# Nanobody design against indole-3-glycerol phosphate synthase

Target, indole-3-glycerol phosphate synthase: MSDVLRAICNDTRDSVARRRLARPESVLRQHIADANDQTRGFAQALSAVADRGHWALIAEIKKASPSAGLIRPDFDPVTLAQAYHRAGAACLSILTEETRFLGAEEYLVAARAAVPLPVLRKDFMIDPWQVLEARAMGADCILLILAALDNAQAAEMEALAHDLDMDVLAEVHDEGEMERALACLTTPLIGVNNRNLKTLVTDLTTTERLARMLPEGRVLVAESGLRTRDDLARMGAVGARRFLIGEHFMRQPDVEAATRALIAP

Starting nanobody, numbered sequentially along its chain: EVQLVESGGGVVQPGRSLRLSCAASGFTFSDSAMHWVRQAPGKGLEWIGNIILGGFTFYNPSLKSLVTISRDDSTNTLYLQMNSLRAEDTAIYYCARGMSEFPDPTYWGKGTLVTVSS

Predicted structure:
Amino acid sequence: MSDVLRAICNDTRDSVARRRLARPESVLRQHIADANDQTRGFAQALSAVADRGHWALIAEIKKASPSAGLIRPDFDPVTLAQAYHRAGAACLSILTEETRFLGAEEYLVAARAAVPLPVLRKDFMIDPWQVLEARAMGADCILLILAALDNAQAAEMEALAHDLDMDVLAEVHDEGEMERALACLTTPLIGVNNRNLKTLVTDLTTTERLARMLPEGRVLVAESGLRTRDDLARMGAVGARRFLIGEHFMRQPDVEAATRALIAP
Amino acid sequence: EVQLVESGGGVVQPGRSLRLSCAASGFTFSDSAMHWVRQAPGKGLEWIGNIILGGFTFYNPSLKSLVTISRDDSTNTLYLQMNSLRAEDTAIYYCARGMSEFPDPTYWGKGTLVTVSS
Repeated sequence: MSDVLRAICNDTRDSVARRRLARPESVLRQHIADANDQTRGFAQALSAVADRGHWALIAEIKKASPSAGLIRPDFDPVTLAQAYHRAGAACLSILTEETRFLGAEEYLVAARAAVPLPVLRKDFMIDPWQVLEARAMGADCILLILAALDNAQAAEMEALAHDLDMDVLAEVHDEGEMERALACLTTPLIGVNNRNLKTLVTDLTTTERLARMLPEGRVLVAESGLRTRDDLARMGAVGARRFLIGEHFMRQPDVEAATRALIAP
Repeated sequence: EVQLVESGGGVVQPGRSLRLSCAASGFTFSDSAMHWVRQAPGKGLEWIGNIILGGFTFYNPSLKSLVTISRDDSTNTLYLQMNSLRAEDTAIYYCARGMSEFPDPTYWGKGTLVTVSS
């Protein structure tokens, strides 16, 4: 585990311990029941676009990152979600990690209310309580980072997410993590992150290597380092039809135009 | 205009220490994660480490015991402290603002050469 990932996960454990006192599992389950809100089918929305032969975009709303610092100072999750929706994104990814990414639960809630798109809670899941929390805030998908989890933790949280009618994006960085994901998880969505979490170097060859390991029934989501139509075509050559992209768009003055330019047929 | 100017390079003897500076202008320094990267002769770029929002530092594991990164937001200056220098630390040292998923030459300084030699 990288020093950055370890630091984030340690802070997350402390934050969860505090938040759980105010909102124990029973309170979250009651909130979910009272809201009576159906999930929007995250995996299905991606497949609907990919099956038409188009690029299925998970469009990310991200204010800052550990590697970049502040990416988008003029930040309005509602306006961004609407721009992504008009441009044809299939799903949203919303950062909710507060200290390193300057994310917030409120950003996810606001973006989800503004558009009909399914939403991934982009955060660092290390405790099943967070899976309940994600469902309670209206997430349609959670992220499981194999670099942060052992196989038992990942499988437990996946099972809970599925019981709550959420999808799971399993994120891997290398062959070992891919093997673990395929062995312990059932999710169809396997995200390959092209950024090395230890060195922060981004390399598209990571996806090209790992794509060869995917069996039938699992689909590739390419993450990080994608900004041009040639980049998408390159990933498409190894079977990727689904993409998680944020930083490129967050740096653009006109997010709708930049998104359309990248993913329009 | 964004500018990053490294200084403090030169010839040093093995086993000595050296402190590099990077003077930054043309952007909000305190909002940026700042990085040090080096390139030894005939080699690729090697990420040394960073200092991110909140003042946390992270290092390439192979260099972690040898380097310390700090910043002074009041003077817009990034620092790299290197200790127990070895001949293999001979390189051009660059500072960079916000190590993006996408390389951008305007986000990098011109570099300062460090030569570790008797």

Every structure and binding outcome described here came from computation rather than measurement.

1. Once Gly98Leu was made in CDR3, the binder was predicted to grip the target more loosely than the starting design did. Gly98 had only grazed target Ser67 and Ala68, and with leucine there the binder could not be placed reliably. There may have been too little room for a large side chain beside that target loop. The starting design remained the template, the best design so far and the basis for the next round.

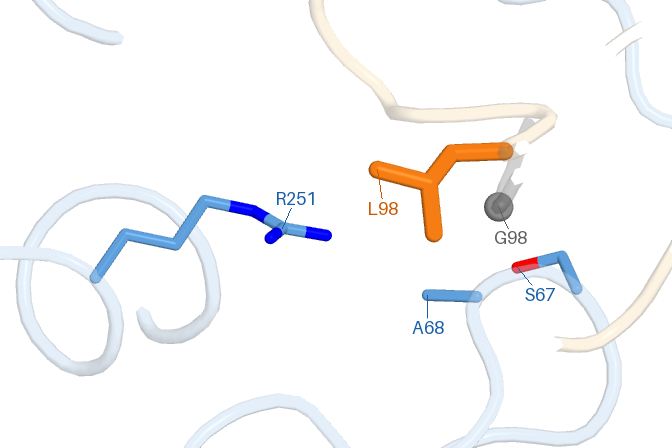
Gly98Leu near target Ser67, Ala68 and Arg251, with the old side chain in gray, the new one in orange and target residues in blue. These views use one predicted model apiece and draw its polar contacts as dashes; the text follows the consensus of the predictions, so the two can differ.

2. For Ile52Ser, Leu53Ile and Ser100Thr together, predicted binding improved relative to the template. In CDR2, Ser52 lay against target Pro66 as isoleucine had, while residue 53 moved from target Gly69 to Leu102. In CDR3, Thr100 rested on target Glu247, giving up serine's hydrogen bond to it and a backbone hydrogen bond to target Arg195. Binder Asn50 gained a hydrogen bond to the backbone of target Pro66. This round could not apportion the credit, and all three substitutions were carried forward.

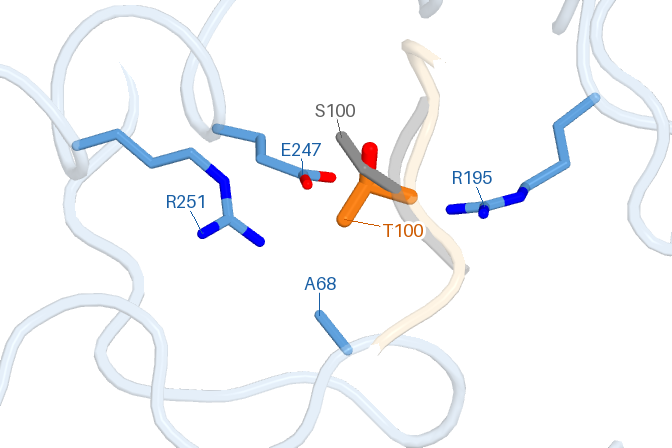
Ser100Thr with target Ala68, Arg195, Glu247 and Arg251.

3. The complex with the binder bearing Ser52Ile was predicted to be far looser than with the template. Serine had touched target Pro66, and restoring isoleucine left no dependable model of the complex. Serine therefore mattered in this background and was kept. Because the starting design had accommodated isoleucine, the preference may have depended on the other substitutions from round 2.

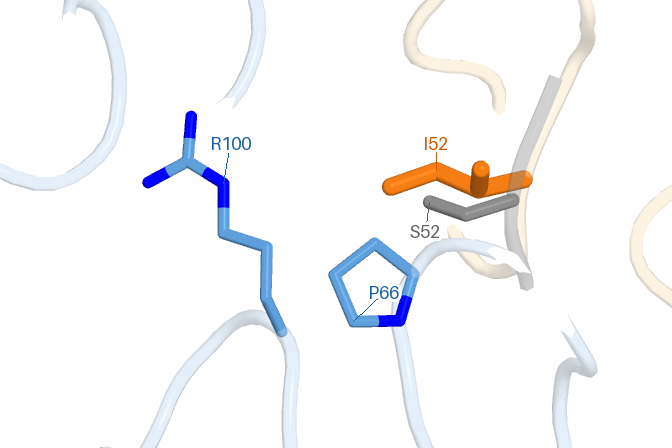
Ser52Ile with target Pro66 and Arg100.

4. The computed binding outcome for Phe56Asp, compared with the template, was a gain. The CDR2 phenylalanine had leaned on target Thr99 and Arg100, whereas aspartate formed a salt bridge with that arginine, suggesting that an opposite charge suited this loop better than an aromatic ring. Elsewhere, binder Trp47 reached target Lys198 and the Met99 backbone bonded to target Arg195, although Ser52 and Ile53 drew away from target Pro66 and Leu102. Asp56 entered the template.

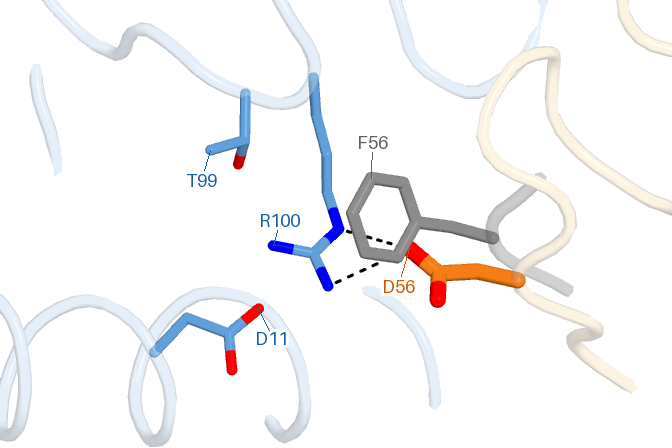
Phe56Asp with target Asp11, Thr99 and Arg100.

5. With Phe58Trp, Thr100Arg and Phe102Trp in place, the binder was expected to hold the target far more loosely than the template did. Binder Phe58 had covered Asp3, Val4 and Ala7 on a target helix, Thr100 had met target Arg195, Glu247 and Arg251, and Phe102 had lain across target Gly225 to Arg227, Glu247 and His248. The variant had no trustworthy pose and was dropped. All three side chains grew, so crowding was plausible, but none could be singled out.

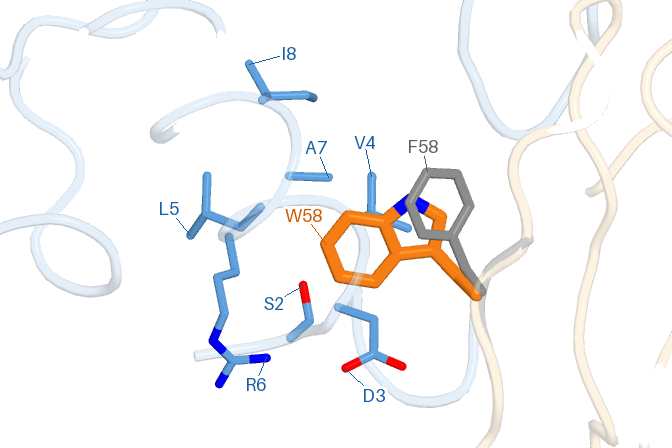
Phe58Trp, with the variant laid onto the earlier design's pose, beside target Ser2 through Ile8.

6. For Asp31Asn, Asp56Phe and Thr100Ser, predicted binding weakened sharply relative to the template. In CDR1, Asn31 kept aspartate's backbone hydrogen bond and close contact with target Leu70. Phe56 returned to target Thr99 and Arg100 without the salt bridge, and Ser100 hydrogen-bonded to target Glu247 but left Arg195 and Arg251. Round 4 suggested that losing the salt bridge contributed, though the share of the other substitutions was unknown. The template was retained.

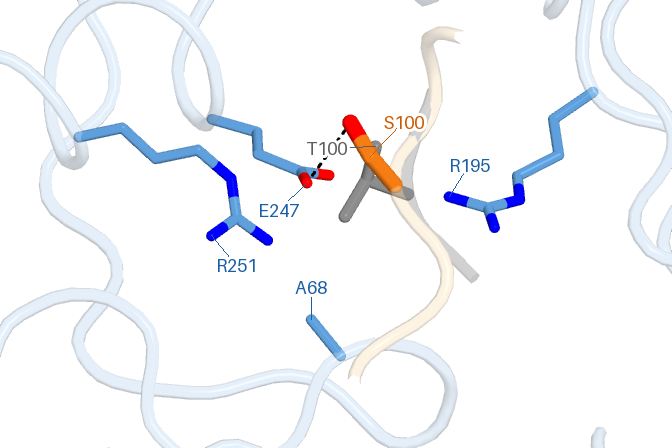
Thr100Ser with target Ala68, Arg195, Glu247 and Arg251.

7. The complex carrying Phe58Ile, Gly98Tyr and Phe102Pro was modelled as much looser than with the template. Ile58 touched target Val4 and Leu200 but no longer Asp3 or Ala7. Tyr98 merely brushed target Arg251, and Pro102 traded the phenylalanine's broad footprint for glancing contact with target Leu200 and Val201. Binder Met99 also lost its backbone hydrogen bonding to target Ser67. Replacing a flexible glycine and adding a rigid proline may have reshaped CDR3, and the substitutions were discarded.

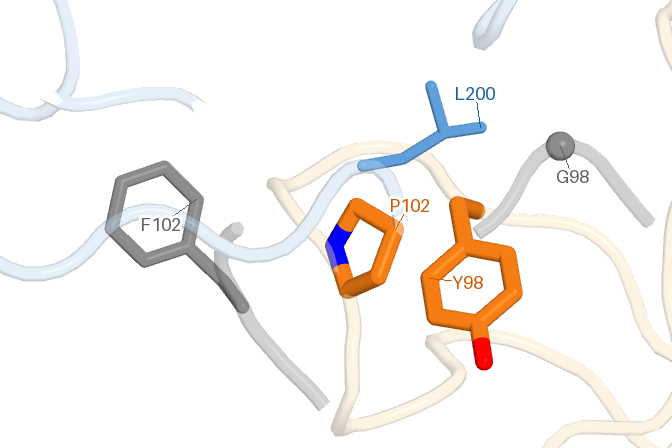
Phe102Pro and Gly98Tyr near target Leu200, with the old binder laid onto the new pose.

8. Against the template, the predicted outcome for Asp31Phe, Ala33Val and Tyr59Asn was a large loss. Binder Asp31 and Ala33 had paired backbone to backbone with target Leu70 and Ala68, while Tyr59 had scarcely reached target Asp3. No reliable arrangement emerged for the variant, which was set aside. A branched valine might have obstructed the close approach that backbone pairing requires, but it was not tested alone.

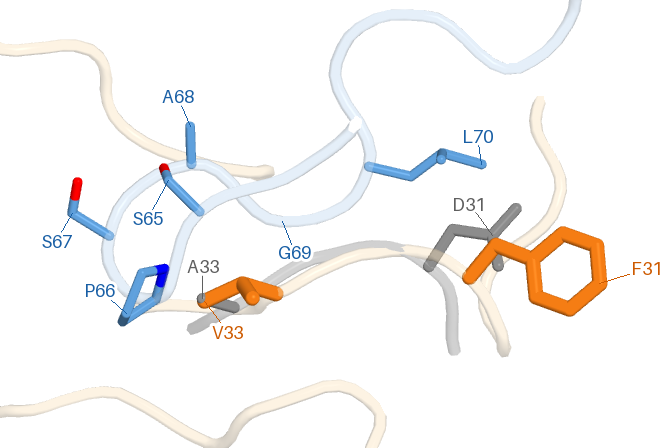
Ala33Val and Asp31Phe beside target Ser65 through Leu70.

9. Once Phe102Asp was made, the modelled grip was far looser than the template's. Aspartate stayed against target Arg227 and formed a salt bridge with it, but lost the ring's contacts with target Gly225, Leu226, Glu247 and His248. A charge pair apparently could not replace broad aromatic coverage here, although the same exchange had helped at binder position 56. Phe102 was kept.

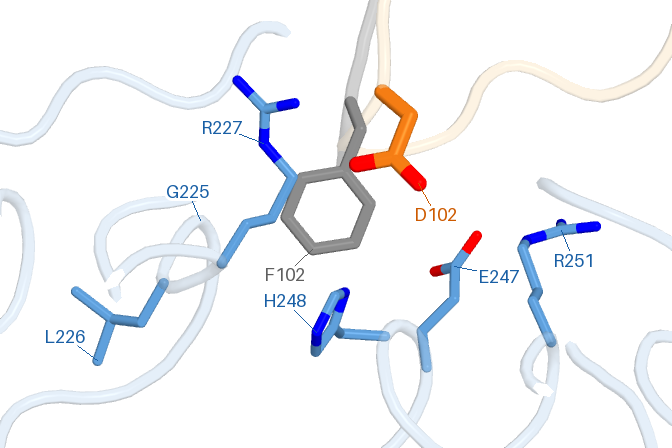
Phe102Asp with target Gly225, Leu226, Arg227, Glu247, His248 and Arg251.

10. For Glu101Thr, computed binding was greatly weakened relative to the template. The CDR3 glutamate had nestled against target Ser224 and Glu247, hydrogen-bonding to the backbone of Gly225 and, through its own backbone, to Glu247. The threonine variant could not be positioned with confidence. The shorter side chain probably could not reach target Gly225, a cost that seemed to outweigh any relief from the like charge of Glu247. Glu101 stayed in the template.

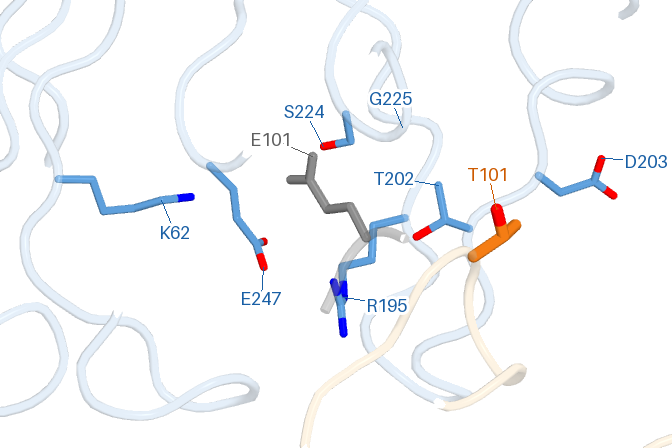
Glu101Thr, with the variant laid onto the earlier design's pose, among target residues including Arg195, Ser224, Gly225 and Glu247.

11. The complex formed by the Met99Phe binder was expected to be far looser than with the template. Met99 had hydrogen-bonded to target Ser67 and Arg195 through its backbone, and the variant gave no convincing pose. Phenylalanine offers the same backbone groups, so those contacts alone did not explain the result; its rigid ring may have fitted less easily than flexible methionine. The template was unchanged.

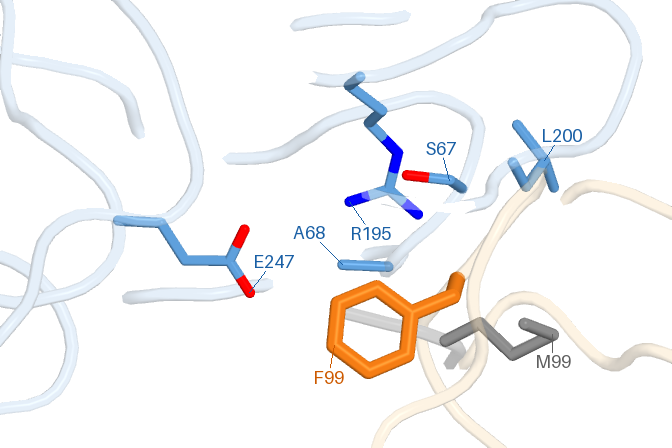
Met99Phe, with the variant laid onto the earlier design's pose, near target Ser67, Ala68, Arg195, Leu200 and Glu247.

12. With the template as the comparison, Pro105Asp brought a predicted gain in binding. The CDR3 proline had made no lasting contact with the target, whereas aspartate formed a salt bridge with target Arg227. Unlike in round 9, this arginine gained an acidic partner while binder Phe102 remained against it, which probably explained the difference. Framework Pro61 and Lys64 also settled against target Lys198 and Asp3, and Phe58 against target Arg100, while Glu101 and Phe102 eased off target Glu247. Asp105 joined the template.

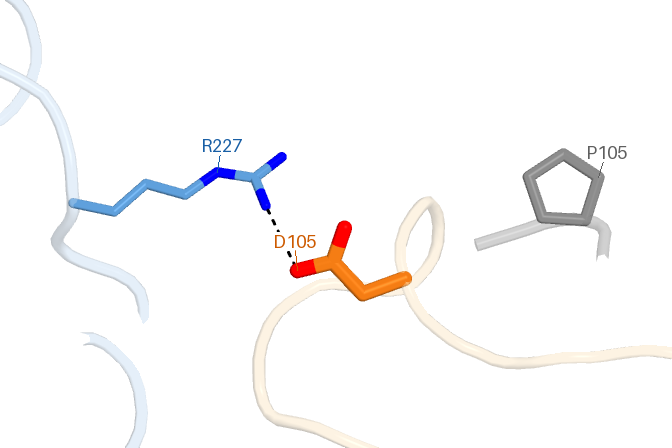
Pro105Asp and target Arg227, with the old binder laid onto the new pose.

13. After Ala33Ile, Asn50Trp and Phe58Tyr, the binder was predicted to hold the target much more loosely than the template did. Trp50 exchanged a hydrogen bond to the target Pro66 backbone for contact with Val4, Pro66, Ser67 and Leu200, and Tyr58 added a hydrogen bond to target Arg100. However, Ile33 lost its backbone pairing with target Ala68, as did Asp31 with target Leu70. The added bulk may have pushed CDR1 off this loop, and none of the substitutions was kept.

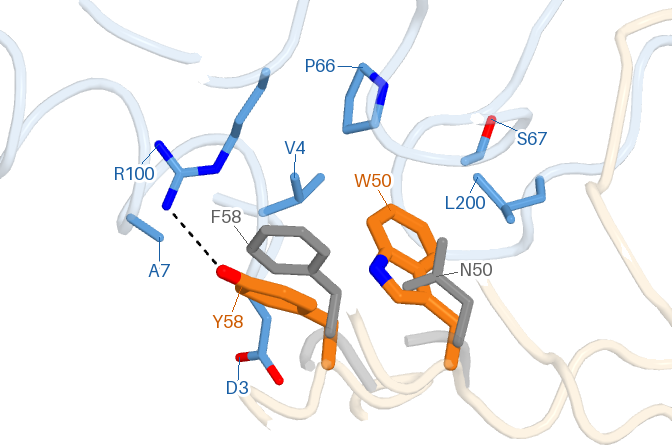
Phe58Tyr and Asn50Trp with target Asp3, Val4, Ala7, Pro66, Ser67, Arg100 and Leu200.

14. The computed outcome for Asp31Trp, Phe58His and Phe102Trp was a large loss against the template. Trp31 preserved the backbone bond to target Leu70 and reached Pro73. His58 retained only target Val4 from the phenylalanine's wide patch, and Trp102 lost target Leu226 while picking up Glu247. Thinner coverage at position 58 was a plausible but unisolated cause, and the template stood.

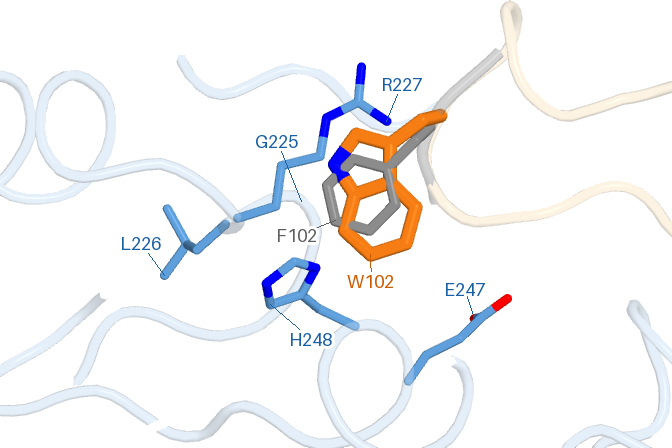
Phe102Trp with target Gly225, Leu226, Arg227, Glu247 and His248.

The best design overall came from round 12 and carried Ile52Ser, Leu53Ile, Phe56Asp, Ser100Thr and Pro105Asp. It was predicted to bind far better than the starting nanobody, with a confidently modelled interface.

Final design: EVQLVESGGGVVQPGRSLRLSCAASGFTFSDSAMHWVRQAPGKGLEWIGNISIGGDTFYNPSLKSLVTISRDDSTNTLYLQMNSLRAEDTAIYYCARGMTEFPDDTYWGKGTLVTVSS

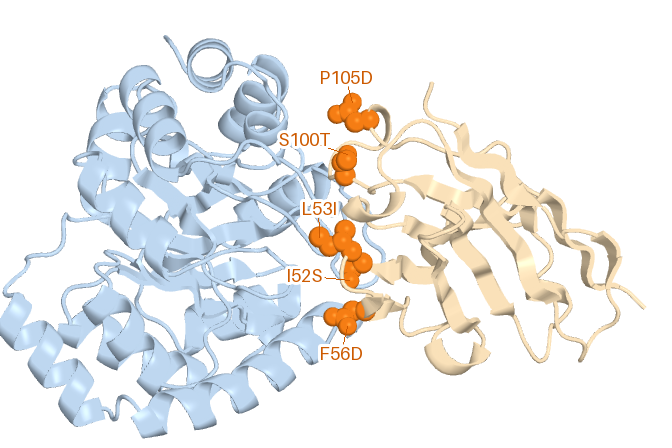
The whole final complex, with the target in pale blue, the binder in pale orange and side chains that differ from the start as orange spheres.

The predictions favored a binder that followed the target's Pro66 to Leu70 loop closely, with backbone hydrogen bonds from Asp31, Ala33 and Met99 and side-chain hydrogen bonds from His35 and Asn50. They favored aspartates at binder positions 56 and 105, facing target Arg100 and Arg227, and a small serine at 52 in the background tested. In CDR3, single substitutions supported keeping flexible Met99, the long Glu101 reaching target Gly225, and aromatic Phe102 across target Gly225 to Arg227 and His248. Binder Phe58 covered the target helix bearing Val4, and framework Trp47 covered target Lys198 to Leu200, although the former was only varied in combinations and the latter never.

The predictions disfavored bulky replacements for binder Gly98 and trading Phe102 for a charge, as well as every combination that enlarged Ala33 or replaced Phe58. A new salt bridge was favored where it left the backbone pairing and the broad aromatic contacts in place.